Engineer: The target is a DUF732 domain-containing protein from Xanthomonas: MRFGLFAGLLLAASTSSAQSVHVYDGYLKGETYVTQSPATRSAYVMGVVDGLLSSGFYGASKEEVQKVHACTSEMSSEALRDVVDKHVLTNKDVWKDPMNVLVSNALVGACPVMRPGG

The starting minibinder is: SLLDTFDEIYETFLEILEEHPEMAEELANAYISELEDLFAEYGEEEGVTESEFQIYKSAIAIAAEYTEDELANQ

Modelled complex:
Amino acid sequence: MRFGLFAGLLLAASTSSAQSVHVYDGYLKGETYVTQSPATRSAYVMGVVDGLLSSGFYGASKEEVQKVHACTSEMSSEALRDVVDKHVLTNKDVWKDPMNVLVSNALVGACPVMRPGG
Amino acid sequence: SLLDTFDEIYETFLEILEEHPEMAEELANAYISELEDLFAEYGEEEGVTESEFQIYKSAIAIAAEYTEDELANQ
């Protein structure tokens, strides 16, 4: 009962937070991404980051876009790829998930500024 | 299932790679060879596709490359 209540509480909190943002599937999944060349992985990650940096055109808040910029502005394309690759390689359970979500989660994991309270 | 076995092999590879990063190339070669043998023997019977197999092979190779790069930059 204690572990069941704890798990139920976590799911309810997660569901509330997740339901405030809808994310559509992107073009790639983790499993396809990891089979790509280093150059292709870099180009894909840069493309997603560029989309996030321009998301103000679609209503993203200045504060959120500034966090993405602060996280990524000093990273080379290889450093961005390395952050994303490490996330995917150490989390095999996400290999069926869309890469736009995985890139975003990798940045949140790597960059304190993108975390809540960051 | 064969994919569950691939999962276990991959997790074991990551653990040993973390403990012995200096052996990254040797470990990657050994674990890829084991996956190749299992895929060749059981892949069609278990319904594991070449794409699915290639994912694990690529993940092992890339993880080993990162480990080698990290050592070279120390």

Analyst: All structures and binding changes here are computed predictions, not measurements.

Engineer: Binder A59, in helix 3, rests against target W95. Relative to the start, is A59I a tighter or a looser binder?

Analyst: Looser, by prediction. The design has no reliable bound pose, but a branched side chain may be too bulky beside the tryptophan.

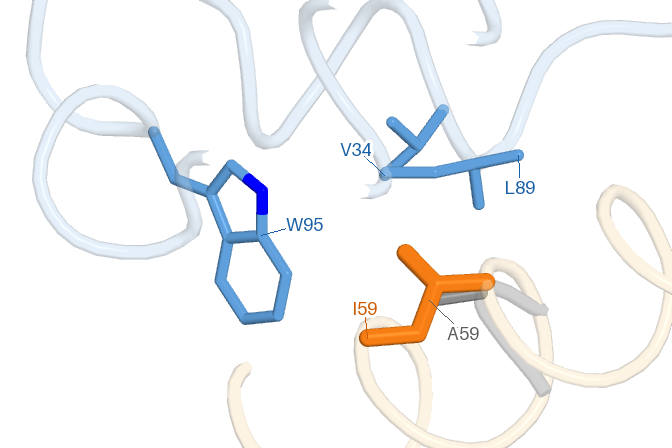
A59I near target V34, L89 and W95, with the old side chain gray, the new one orange and target residues blue. Here and below, any dashes link polar atoms that lie close in one sampled model; the text counts only contacts that most of the models share.

Engineer: I'm worried A59M, at that same contact with W95, might wreck binding. Should I be?

Analyst: Yes, binding is predicted to worsen, again without a dependable pose. Even flexible methionine fares poorly, suggesting there is room only for something small.

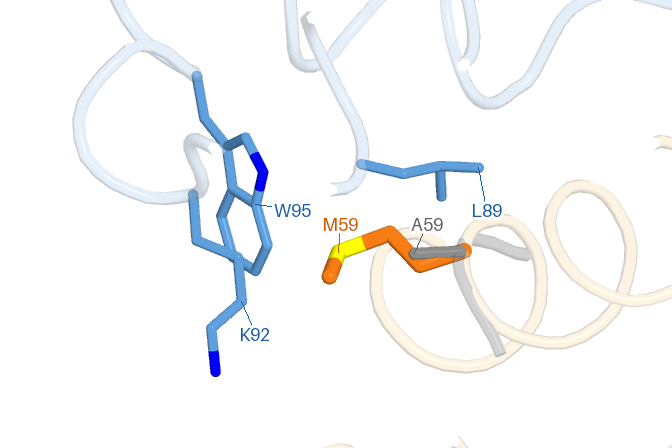
A59M with target L89, K92 and W95.

Engineer: Binder D7, in helix 1, lies against target K92 in a salt bridge. Is D7K a stronger binder than the start?

Analyst: No, it is predicted to be weaker. Its placement is uncertain, but lysine probably turns an attraction into a repulsion.

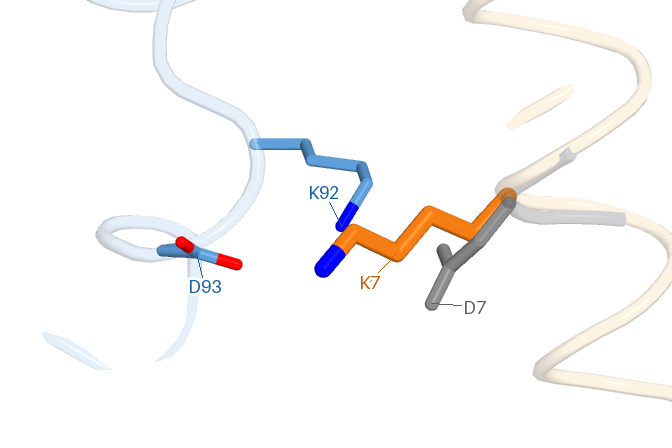
D7K laid onto the earlier design's pose, with target K92 and D93.

Engineer: Binder A63, in helix 3, grazes target L89. True or false: with A63W, the design no longer binds as well.

Analyst: False; it is expected to bind just as well. Tryptophan makes fuller contact with L89 without evident benefit, so the start remains the current lead.

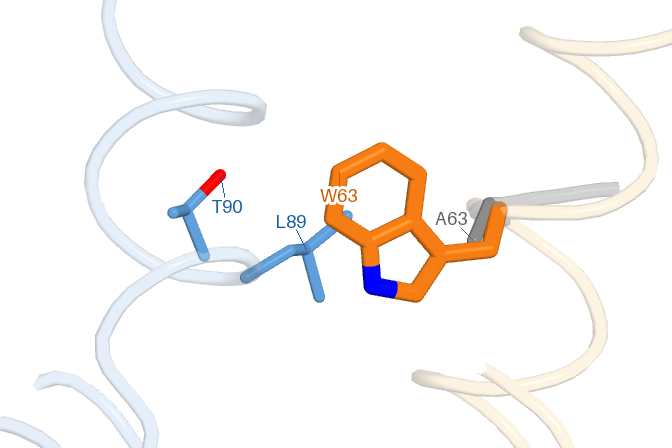
A63W with target L89 and T90.

Engineer: Binder S58, also in helix 3, brushes target V34 and T35. Is S58A tighter or looser?

Analyst: Neither; predicted affinity is about the same. Alanine settles against T35, and the serine hydroxyl seems dispensable.

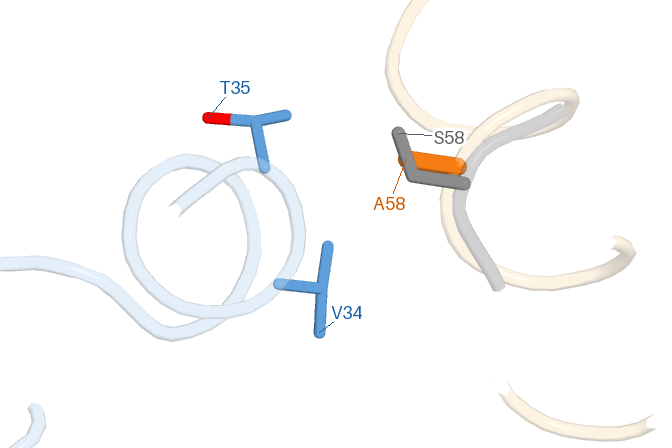
S58A with target V34 and T35.

Engineer: Binder A61, in helix 3, has no lasting contact with the target. Should I worry about A61R?

Analyst: No, it seems to leave modelled binding alone. Arginine finds no steady partner either. Elsewhere, binder E11 gains a salt bridge to target K92, with no clear net effect.

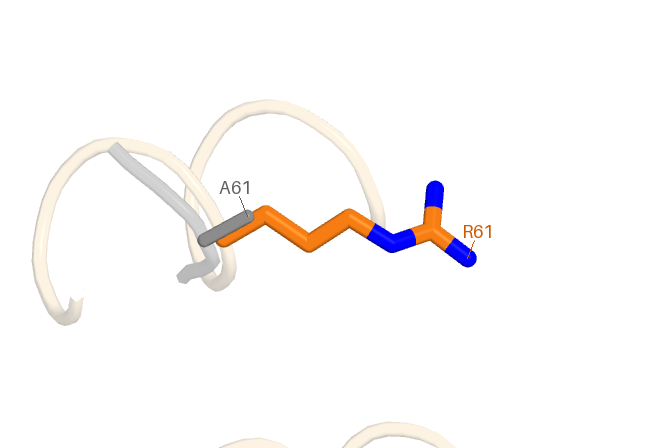
A61R, with no target residue near enough to draw.

Engineer: In the current lead, E11 in helix 1 leans on target K92. Is E11G a stronger binder?

Analyst: No, it is predicted to be equivalent. Glycine gives up that contact, which suggests the glutamate contributes little.

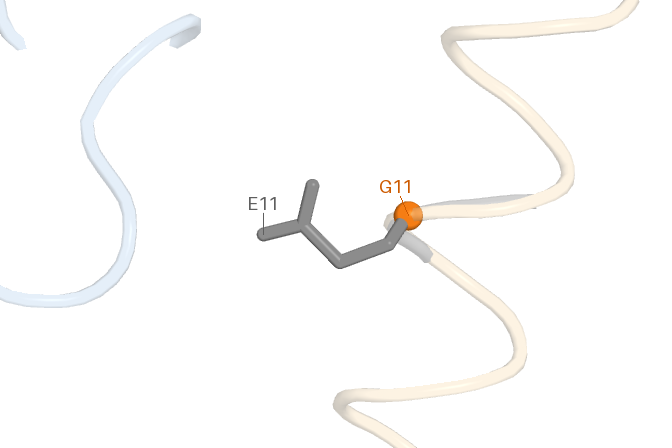
E11G, with the old binder laid onto the new pose and no target residue near enough to draw.

Engineer: Binder L14, in helix 1, only just reaches target L89. True or false: L14V binds less well than the current lead.

Analyst: False; computed binding is about as good. Valine also skims L89, so this position looks peripheral. None of the substitutions so far is carried forward.

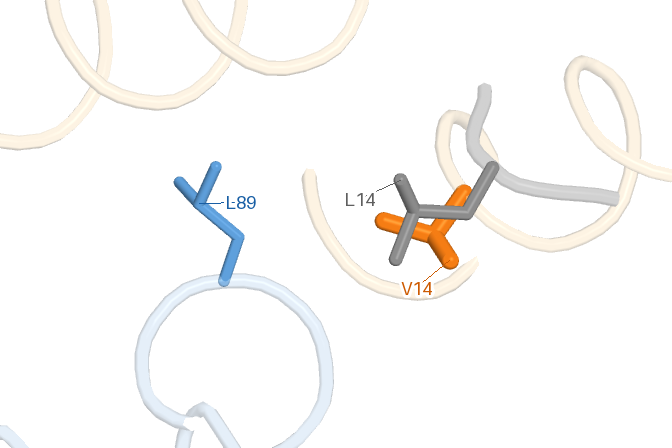
L14V with target L89.

Engineer: Binder Y66, in helix 3, hydrogen-bonds to target D82 and D85 and presses against them and L89. Is Y66L tighter or looser?

Analyst: Far tighter, by prediction, and it becomes the current lead. Leucine sits against target D82 and K86. Binder I62 now meets target D85, while binder D69 comes near the similarly negative D82. The smaller side chain may let the helix seat more closely, outweighing the lost hydrogen bonds, which exposed aspartates can also make with water.

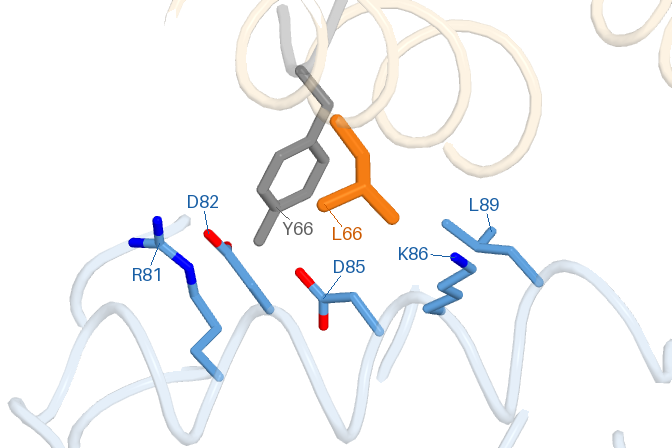
Y66L with target R81, D82, D85, K86 and L89.

Engineer: In this lead, binder E11 only brushes target K92. Should I worry that E11D might spoil binding?

Analyst: No, it is expected to enhance it, and the substitution is kept. Aspartate forms a salt bridge with K92. Since removing the glutamate changes little, as does its own bridge in the A61R design, the shorter side chain may hold its charge in a better place or lose less freedom on binding.

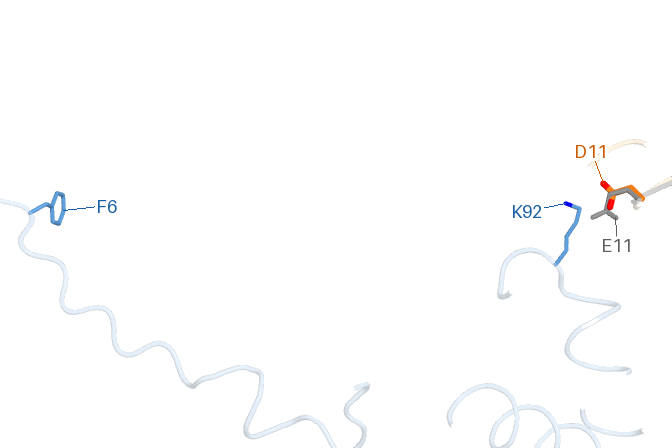
E11D with target F6 and K92.

Engineer: Binder E70, in helix 3, forms a salt bridge with target K86. Is E70P stronger than the current lead?

Analyst: No, weaker in the prediction, so E70 stays. Proline keeps no stable contact with the target. Losing the charge pair is a likely cause, and proline may also disturb the helix.

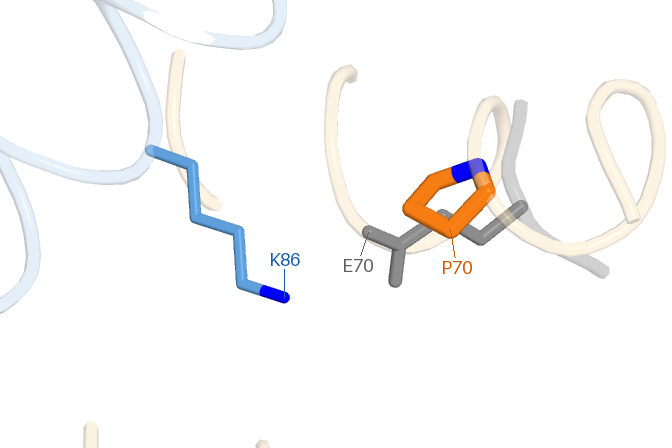
E70P with target K86.

Engineer: Binder S58 still sits at the edge of target V34 and T35. True or false: with S58D, the design no longer binds as well.

Analyst: True, it is predicted to bind less well. Aspartate rests on T35, but alanine does so harmlessly, so contact alone doesn't explain it. Perhaps it is costly to partly bury a charge beside uncharged residues.

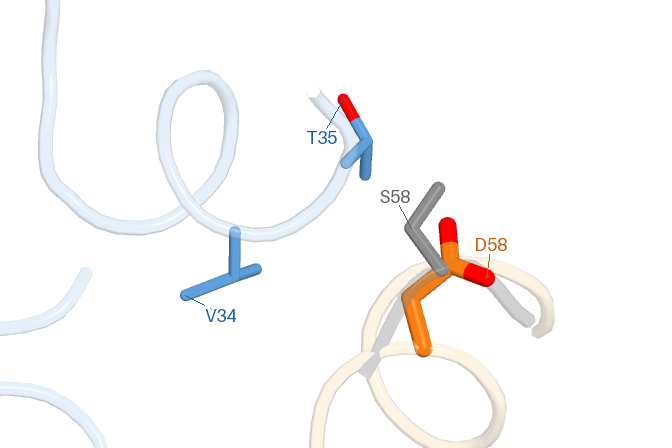
S58D with target V34 and T35.

Engineer: Binder D69, in helix 3, lies near the like charge of target D82. Is D69K tighter or looser than the current lead?

Analyst: Tighter, as modelled, and it is carried forward. Lysine lies along D82 and forms salt bridges with it and target E78. Exchanging repulsion for attraction apparently outweighs having the target's positive R81 nearby.

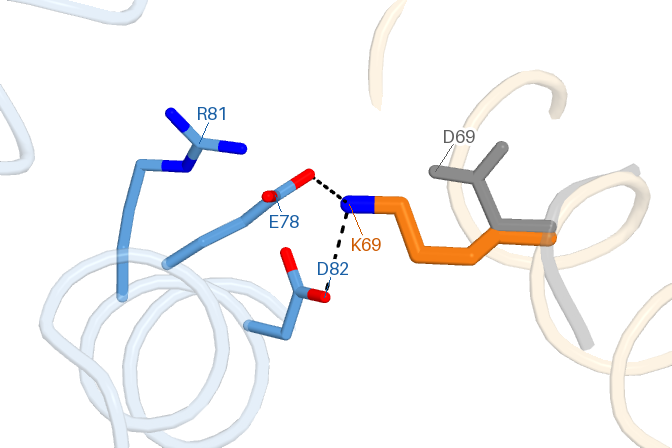
D69K with target E78, R81 and D82.

Engineer: Binder I55, in helix 3, nestles against target E31 and W95. I'm worried I55K might hurt binding. Should I be?

Analyst: Yes, binding is predicted to worsen. Lysine still touches W95 and forms a salt bridge with E31, but it also approaches target K96. That repulsion, or the loss of isoleucine's hydrophobic fit, may cost more than the bridge returns.

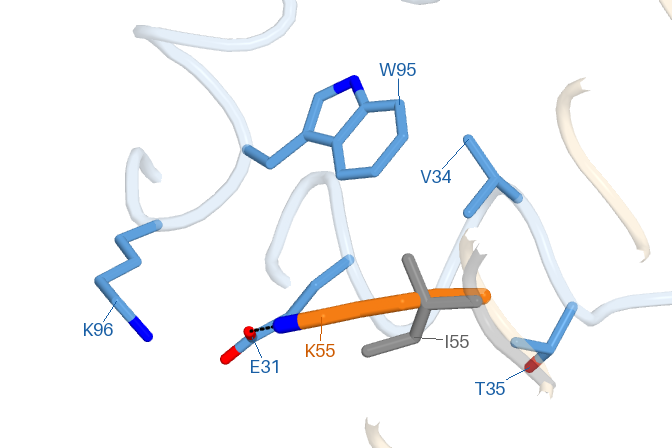
I55K with target E31, V34, T35, W95 and K96.

Engineer: Then I55 stays against E31 and W95. Is I55R a stronger binder than the current lead?

Analyst: No, it too is computed to be weaker. Arginine bridges to target E31 and rests on it and T35, but leaves W95 and comes near K96. Both results suggest this spot suits a hydrophobic side chain better than a long positive one.

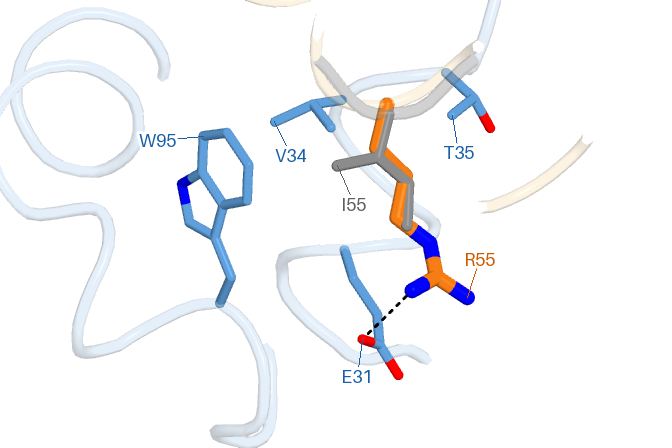
I55R with target E31, V34, T35 and W95.

Engineer: Binder A63 still makes only glancing contact with target L89. True or false: A63M binds less well than the current lead.

Analyst: False; it is predicted to bind better and is kept. Methionine lies across target L89 and T90, although binder Y10 loses its contact with target K92. A flexible chain may follow this surface better than rigid tryptophan, though A63W belongs to an earlier lead, so the comparison is imperfect.

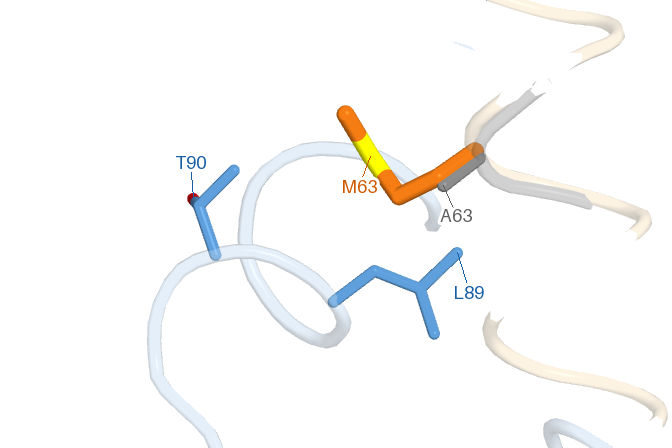
A63M with target L89 and T90.

Engineer: Which design is best overall?

Analyst: The one carrying E11D, A63M, Y66L and D69K. It is predicted to bind far better than the start, with a confidently modelled interface. Its sequence is: SLLDTFDEIYDTFLEILEEHPEMAEELANAYISELEDLFAEYGEEEGVTESEFQIYKSAIAIMAELTEKELANQ

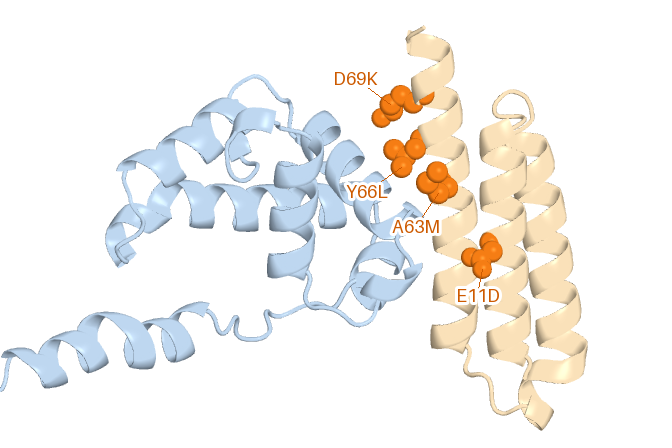
The whole final complex, with the target pale blue, the binder pale orange and side chains that differ from the start as orange spheres.

Engineer: What does this target want from a binder?

Analyst: The predictions favor hydrophobic packing around target W95 and L89, flanked by complementary charges. Binder Y10, I55, Y56 and A59 gather around W95, with Y10 also hydrogen-bonding to the backbone of L89, while binder I62 meets target R41, D85 and L89. The roles of Y10, Y56 and I62 rest on modelled contacts alone. Among the side chains compared, the predictions prefer hydrophobic isoleucine at binder position 55, small alanine at 59, flexible methionine at 63 and, above all, leucine over tyrosine at 66.

For charge, they favor binder aspartates at 7 and 11 facing target K92, lysine at 69 facing target D82, and glutamate at 70 facing target K86. They argue against bulk at binder position 59, positive charge at 7 or 55, aspartate at 58 and proline at 70.